Engineer: The target is a T9SS type A sorting domain-containing protein from Flavobacteriaceae: TYTITLTAEDEYGNVSTCTFELTVESVLGLEDTVLDNAISIYPNPAESVVNLANTANILLDQAAIYDTNGRHIQTIDLSDMQQEKAIDVSTLATGVYMVLITSDEGAATVKRLVKE

The starting nanobody, numbered sequentially, is: DVQLVESGGGLVQAGGSLRVSCAASGRTDSIIFMGWFRQAPGKEREFVAAIFLYIGATYYADSVKGRFTISRDSAKNTVYLQMNSLKPEDTAVYYCAASRSTSTAGLDRPSYYDYWGQGTQVTVSS

The two are predicted to dock like this:
């Protein structure tokens, strides 16, 4: 997604701003889709460790883990990650979690994690 | 780089209902949470509700639980606040807000939010 911001200022200093999304062929969320296709987690279900794999070498920012009610549980820095990172989930109770992975350019995707 | 525009405010009798909307445009793929605050004259902005755009979890101030519902469209570009059983004390300017933060700590505070709309007036007559 590419955002174009136009700013106009009149002779009295009044400023107006117009923002629009520029898309050549519509794939809204293309960067999110590319990220989602590059990221996998395994094993799933996991016992104590889940591996986050990044097959496209996208520069990542972080992984944030939430329970199904949206409560934030923990955040893992991914900024130094190469192709794979092991995440210690041994402290999570048995259940279903959502893992939000963000890239350094603002894209995000969610993976469902089952902890046993 | 993110613009938020509220709409749907107006005058309604106590006990009535009103829905306000917030359209987000610009670099919206970086937005993780959207929410609503309100401000009555002479008071500070007060948290009303928020929604986690990627997961759909919702969060409410105690004063509105059971009466207000926050929701989103399928494209995550528009957020709605359905306000039922309105009371005169709900009268305020309602502001849409958006955050790039992934933490939920402080989600009920204005400083958590990176982008703000200009507000829409909701007036509840007694």
């Amino acid at each position: 997604t590419y955002t174009i911001t136009l700013t106009a200022e009149d002779e009295y200093g009044n400023v107006s701003t117009c923002t629009f999304e520029l898309t050549v062929e519509s794939v809204l969320g293309l960067e999110d889709t590319v990220l989602d296709n590059a990221i996998s987690i395994y094993p799933n279900p996991a016992e104590s460790v889940v591996n986050l794999a990044n097959t496209a070498n996208i520069l990542l920012d972080q992984a944030a883990i939430y329970d199904t009610n949206g409560r934030h549980i923990q955040t893992i820095d991914l900024s130094d990650m190469q192709q794979e990172k092991a995440i210690d989930v041994s402290t999570l109770a048995t259940g279903v979690y959502m893992v939000l992975i963000t890239s350094d350019e603002g894209a995000a995707t969610v993976k469902r994690l089952v902890k046993e | 780089d993110v613009q938020l525009v509220e709409s749907g405010g107006g005058l309604v009798q106590a006990g009535g209902s009103l829905r306000v909307s917030c359209a987000a445009s610009g670099r919206t793929d970086s937005i993780i949470f959207m929410g609503w605050f309100r401000q009555a004259p002479g008071k500070e902005r007060e948290f009303v509700a928020a929604i986690f755009l990627y997961i759909g979890a919702t969060y409410y101030a105690d004063s509105v639980k059971g009466r207000f519902t926050i929701s989103r469209d399928s494209a995550k570009n528009t957020v709605y606040l359905q306000m039922n059983s309105l009371k005169p004390e709900d009268t305020a300017v309602y502001y849409c807000a958006a955050s790039r933060s992934t933490s939920t700590a402080g989600l009920d505070r204005p400083s958590y939010y990176d982008y703000w709309g200009q507000g829409t007036q909701v007036t509840v007559s007694s």

Analyst: All structures and effects on binding here are computed, and none has been tested experimentally.

Engineer: The first design makes binder edits G26→A, R27→V and I55→N. In CDR1, G26 has no steady contact and R27 hydrogen-bonds to the backbone of target E105. In CDR2, I55 rests on target Y66 and M98. Beneficial, detrimental or neutral?

Analyst: Strongly detrimental in the prediction, with no reliable binding pose. Losing a hydrogen bond or a hydrophobic contact could explain it, but the edits can't be separated. The starting nanobody remains our template, the best design so far.

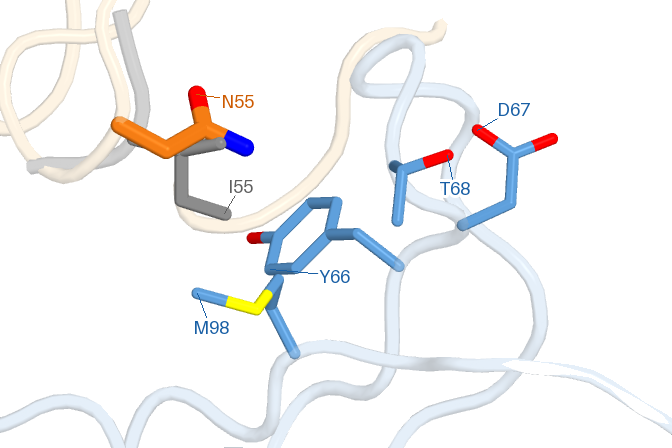
I55→N overlaid on the template's pose near target Y66 and M98, with the old side chain gray, the new one orange and target residues blue. Only one of the repeated predictions is pictured each time, with dashes for its possible hydrogen bonds; only those that persist from model to model count as bonds in the text.

Engineer: Next are F52→K in CDR2 and T104→N in CDR3. F52 lies against target Y66 and L100, and T104 against target H72. Should this pair be avoided?

Analyst: Yes, predicted binding drops sharply, and no convincing complex forms. A charged lysine may suit that hydrophobic patch poorly, though T104→N could also contribute.

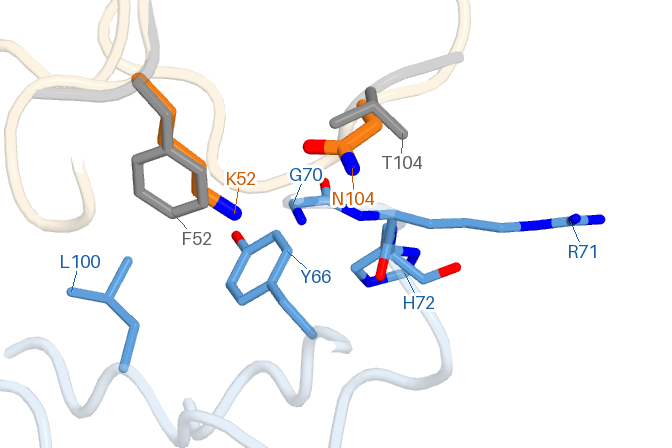
F52→K and T104→N overlaid on the template's pose near target Y66, H72 and L100.

Engineer: Are R100→K and S103→E, both in CDR3, likely to make the binder stickier? R100 has no steady contact, and S103 grazes target Y66 and H72.

Analyst: Yes, it is predicted to be stickier. E103 packs against target H72, while K100 makes no lasting contact. The pose shifts, and binder Y54 loses its hydrogen bond to target D32. Glutamate's longer reach may help, though neither edit is isolated. Both enter the template.

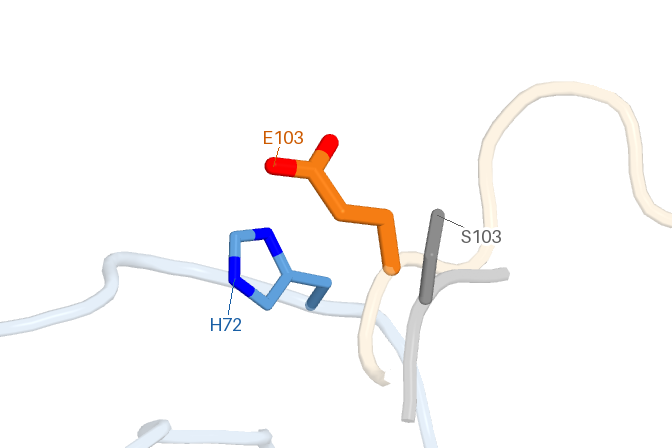
S103→E beside target H72.

Engineer: T102 in CDR3 hydrogen-bonds to target Q62 and, through its backbone, to target Y66. What does T102→P do to the interaction?

Analyst: It loosens the modeled interaction. The backbone bond survives, but the Q62 bond goes and the pose moves. Proline lacks a hydroxyl and constrains the loop, and either could matter. T102 stays.

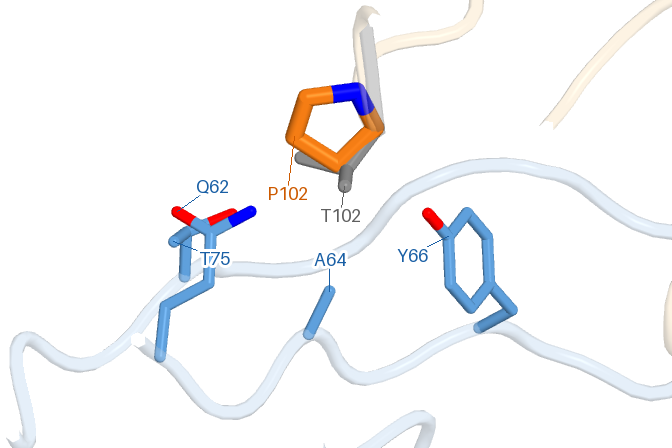
T102→P near target Q62, Y66 and T75, with the old binder overlaid on the new pose.

Engineer: Verdict on D29→S, F52→N and K100→Y? D29 in CDR1 brushes target S26, E105 and G106, F52 rests on target Y66, and K100 has no steady partner.

Analyst: Detrimental, by prediction. S29 and N52 make only glancing contacts, and Y100 nothing steady. In a shifted pose, binder I55 gains target V110, and binder T102 gains target A64 but loses its Q62 bond. No single edit can be blamed, and none is kept.

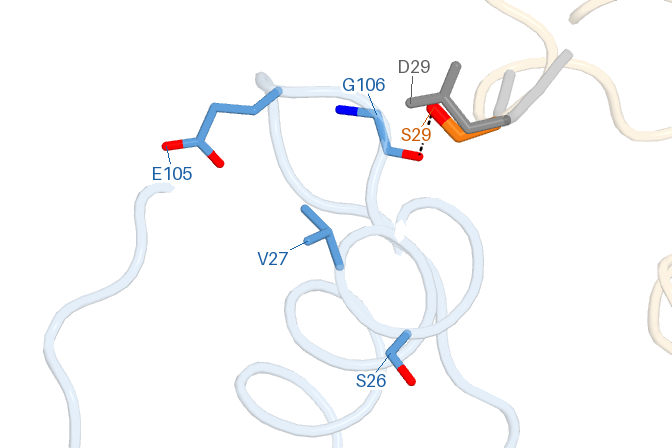
D29→S near target S26, E105 and G106.

Engineer: How would you label I55→E alone? The isoleucine sits on target Y66 and M98.

Analyst: Highly detrimental in the model, which finds no dependable pose. Burying a carboxylate against aromatic and methionine side chains probably costs too much water contact. I55 stays.

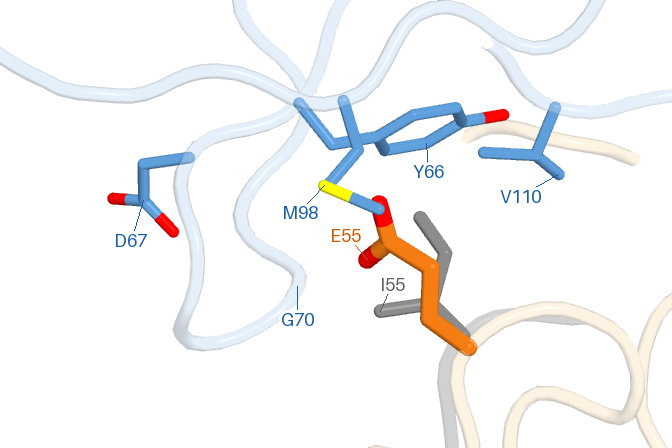
I55→E overlaid on the template's pose near target Y66, M98 and V110.

Engineer: F52 leans on target Y66. Should F52→Y be avoided?

Analyst: Yes, expected binding falls steeply, with no credible pose. The edit adds only a hydroxyl, so space here may be tight. That would fit the smaller asparagine still allowing a pose.

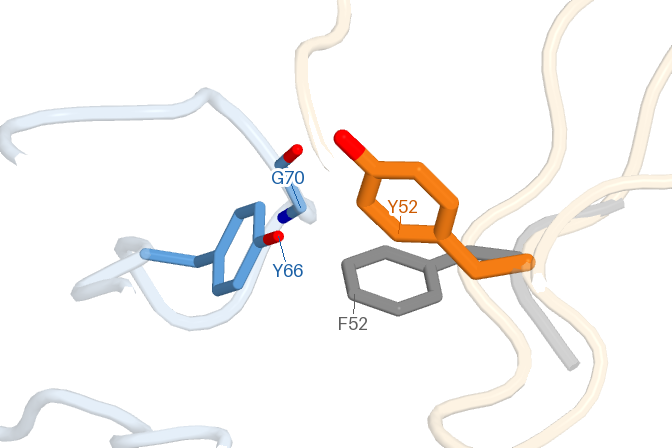
F52→Y overlaid on the template's pose near target Y66 and G70.

Engineer: Y59 in CDR2 hydrogen-bonds to the backbone of target G70. Is Y59→F likely to be stickier?

Analyst: No, it is predicted to be far less sticky. F59 only skims target N69 and G70, and binder D29 ends up near the like-charged target D32. Phenylalanine can't make the hydrogen bond, which suggests the hydroxyl anchors this edge. Y59 stays.

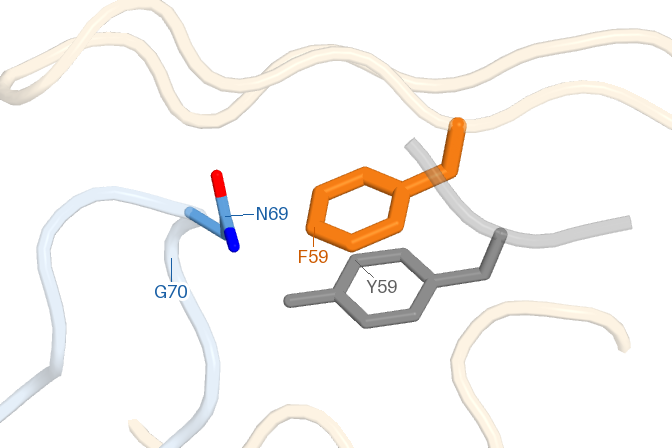
Y59→F beside target N69 and G70.

Engineer: Say what D29→S does by itself. The aspartate lightly touches target S26, E105 and G106.

Analyst: It tightens the predicted interaction and joins the template. S29 just grazes target S26 and G106, while binder framework residue N77 gains contact with target V27. Removing a negative charge near target E31, D32 and E105 plausibly eases repulsion. The earlier setback involving this edit therefore probably came from its companions or their combination.

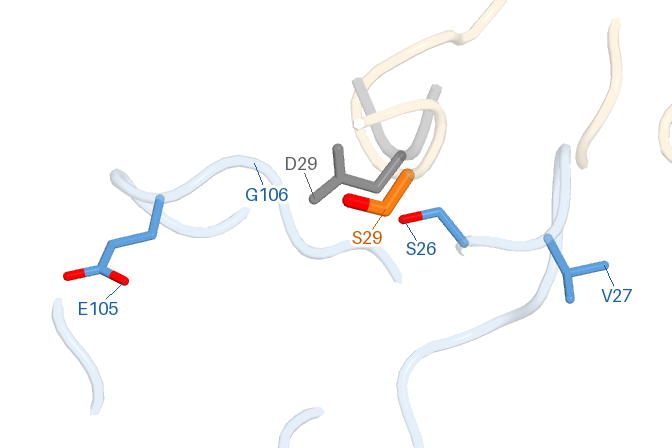
D29→S near target S26, V27, E105 and G106.

Engineer: Verdict on S30→K, F52→N and Y113→W? S30 in CDR1 brushes target G106, F52 packs against target Y66 and L100, and Y113 in CDR3 has no steady contact.

Analyst: Predicted to be beneficial, so all three enter the template. K30 hydrogen-bonds to the backbone of target D104 and lies along G106. N52 only grazes target Y66, and W113 has no steady partner.

Binder S29, I55 and Y59 gain packing on target G106, V110 and G70, respectively. Binder Y54 loses target E31 and V110, and binder T102 loses its bond to target Q62. Lysine plausibly suits this acidic loop, but its share of the gain is unknown.

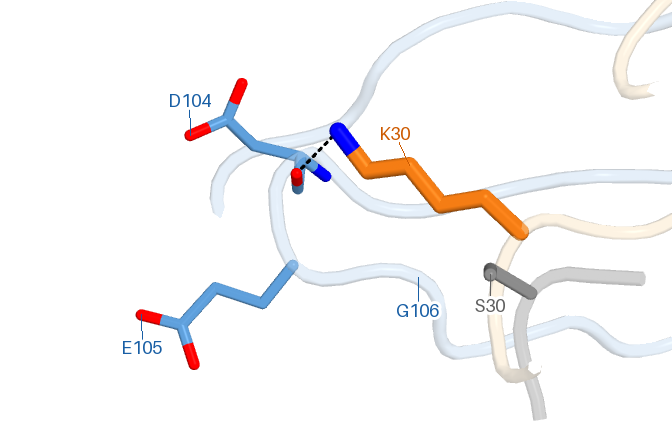
S30→K beside target D104, E105 and G106.

Engineer: Which label fits S29→D, F33→W and Y54→F? S29 rests on target G106, F33 in CDR1 grazes target Y66, and Y54 in CDR2 covers target G29, L100 and A108.

Analyst: Severely detrimental, as computed. F54 keeps those contacts, W33 skims target Y66 and G70, and D29 packs against target S26 with a backbone hydrogen bond. Other backbone bonds appear too, so the contacts don't explain the drop. Restoring the negative charge is one suspect, given the benefit of D29→S alone. The template stands.

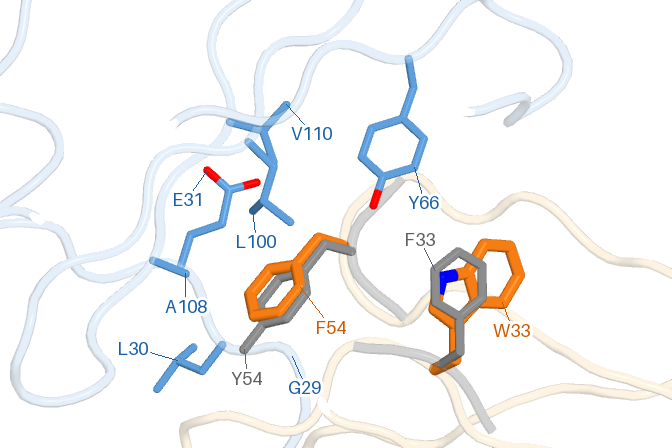
Y54→F and F33→W near target G29, Y66, L100 and A108.

Engineer: Should I31→Y with Y54→R be avoided? I31 in CDR1 packs against target L28, and Y54 against target G29, L100 and A108.

Analyst: Yes, modeled binding drops. Y31 finds no steady partner, and R54 keeps target L100 and A108 but loses G29. The pose shifts, bringing binder T104 against target R71, while binder A24, T28 and M34 all release target L28. Disrupting the cluster around that leucine is a likely cost.

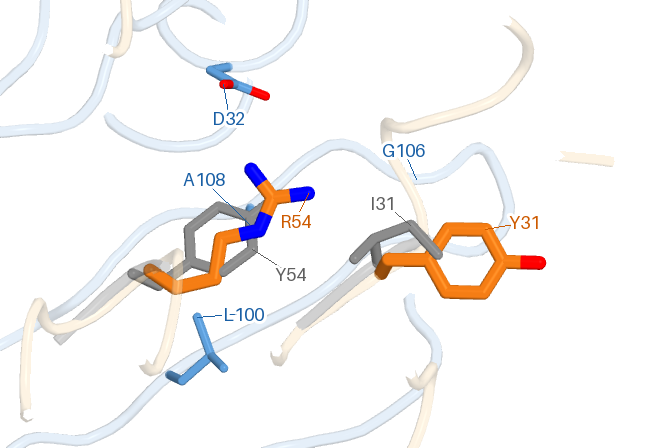
Y54→R and I31→Y near target D32, L100 and A108, with the old binder overlaid on the new pose.

Engineer: Are S29→K and I55→Y likely to add stickiness? S29 sits on target G106, and I55 on target Y66 and V110.

Analyst: No, the design is expected to be much less sticky. K29 forms a salt bridge with target E31, and Y55 spreads over target Y66, G70, M98 and V110. But the pose moves, and binder A24, T28 and I31 lose target L28. The new contacts apparently can't repay that loss, so neither edit is kept.

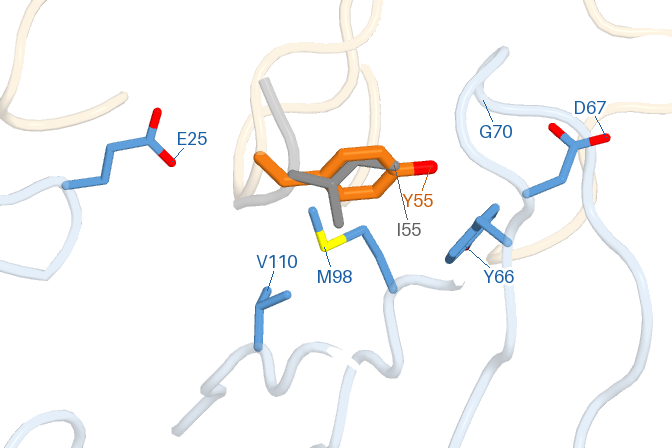
I55→Y near target Y66, G70, M98 and V110.

Engineer: Y112 in CDR3 makes no steady target contact. What does Y112→F do?

Analyst: Nothing notable; the predicted interaction holds. F112 also stays clear of the target, which probably explains the small effect, although binder T102 loses a hydrogen bond to target T75. The template keeps Y112.

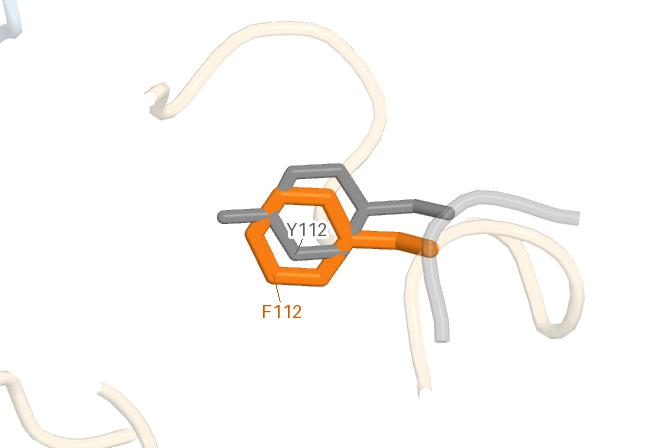
Y112→F, with no target residue close enough to be drawn.

Engineer: Verdict on S29→M and I55→N? Again, S29 contacts target G106, and I55 target Y66 and V110.

Analyst: Strongly detrimental in the prediction, with no trustworthy pose. Methionine may crowd position 29, but every design with asparagine or glutamate at 55 has lost its pose, suggesting a need for hydrophobic packing there. The template is unchanged.

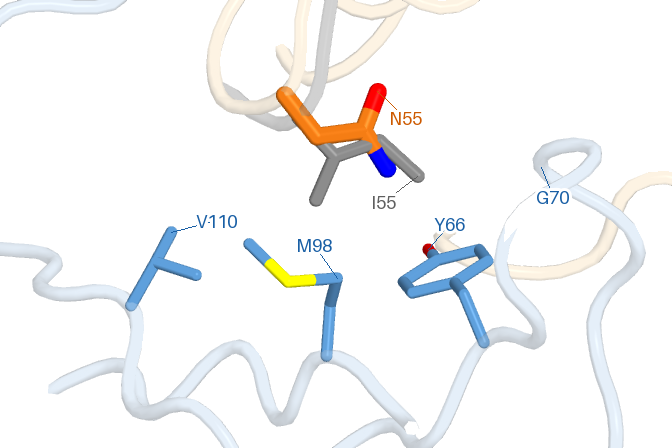
I55→N overlaid on the template's pose near target Y66, M98 and V110.

Engineer: How would you label I31→R with A57→Y? I31 packs against target L28, and A57 in CDR2 brushes target N69 and G70.

Analyst: Very detrimental, according to the model. Y57 packs along target T68, N69 and G70 and hydrogen-bonds to the T68 backbone. However, R31 has no steady contact, binder A24 and M34 lose target L28, and binder K30 loses its bond to target D104. Both designs replacing I31 weaken the L28 cluster, pointing to that position without proving it.

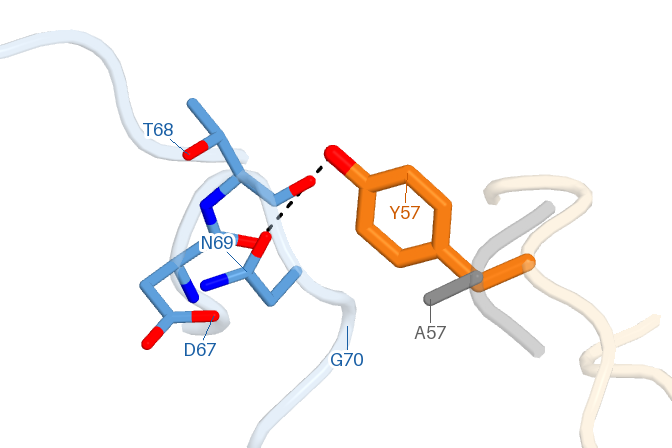
A57→Y beside target T68, N69 and G70.

Engineer: Which design comes out best overall?

Analyst: The template carrying D29→S, S30→K, F52→N, R100→K, S103→E and Y113→W. It is predicted to bind far better than the start, with a confidently modeled interface.

Its sequence is: DVQLVESGGGLVQAGGSLRVSCAASGRTSKIIFMGWFRQAPGKEREFVAAINLYIGATYYADSVKGRFTISRDSAKNTVYLQMNSLKPEDTAVYYCAASKSTETAGLDRPSYWDYWGQGTQVTVSS

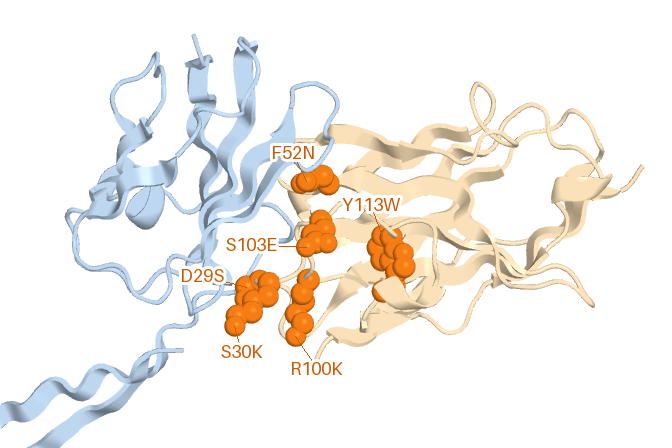
The whole final complex, with the target pale blue, the binder pale orange and side chains that differ from the start as orange spheres.

Engineer: What does this target want from a binder?

Analyst: The predictions favor a snug, largely hydrophobic cradle for target L28, built from binder A24, T28, I31, M34, L53 and N77, with binder R72 and N77 hydrogen-bonding to its backbone. They also favor hydrophobic packing by binder I32 on target L100, Y54 on target L100 and A108, and I55 on target Y66 and V110.

Polar contacts surround these. Binder Y59 needs its hydroxyl for the target G70 backbone, and binder T102 bonds to target Y66 and T75. Binder E103 and T104 rest against target H72. Near the acidic loops, a small neutral residue at binder position 29 is favored, and lysine at 30 appears to fit.

The models argue against a negative charge at binder position 29, tyrosine at 52, glutamate at 55 and proline at 102. Less certainly, they disfavor asparagine at 55, bulky replacements at 31, and edits that gain contacts elsewhere while releasing target L28.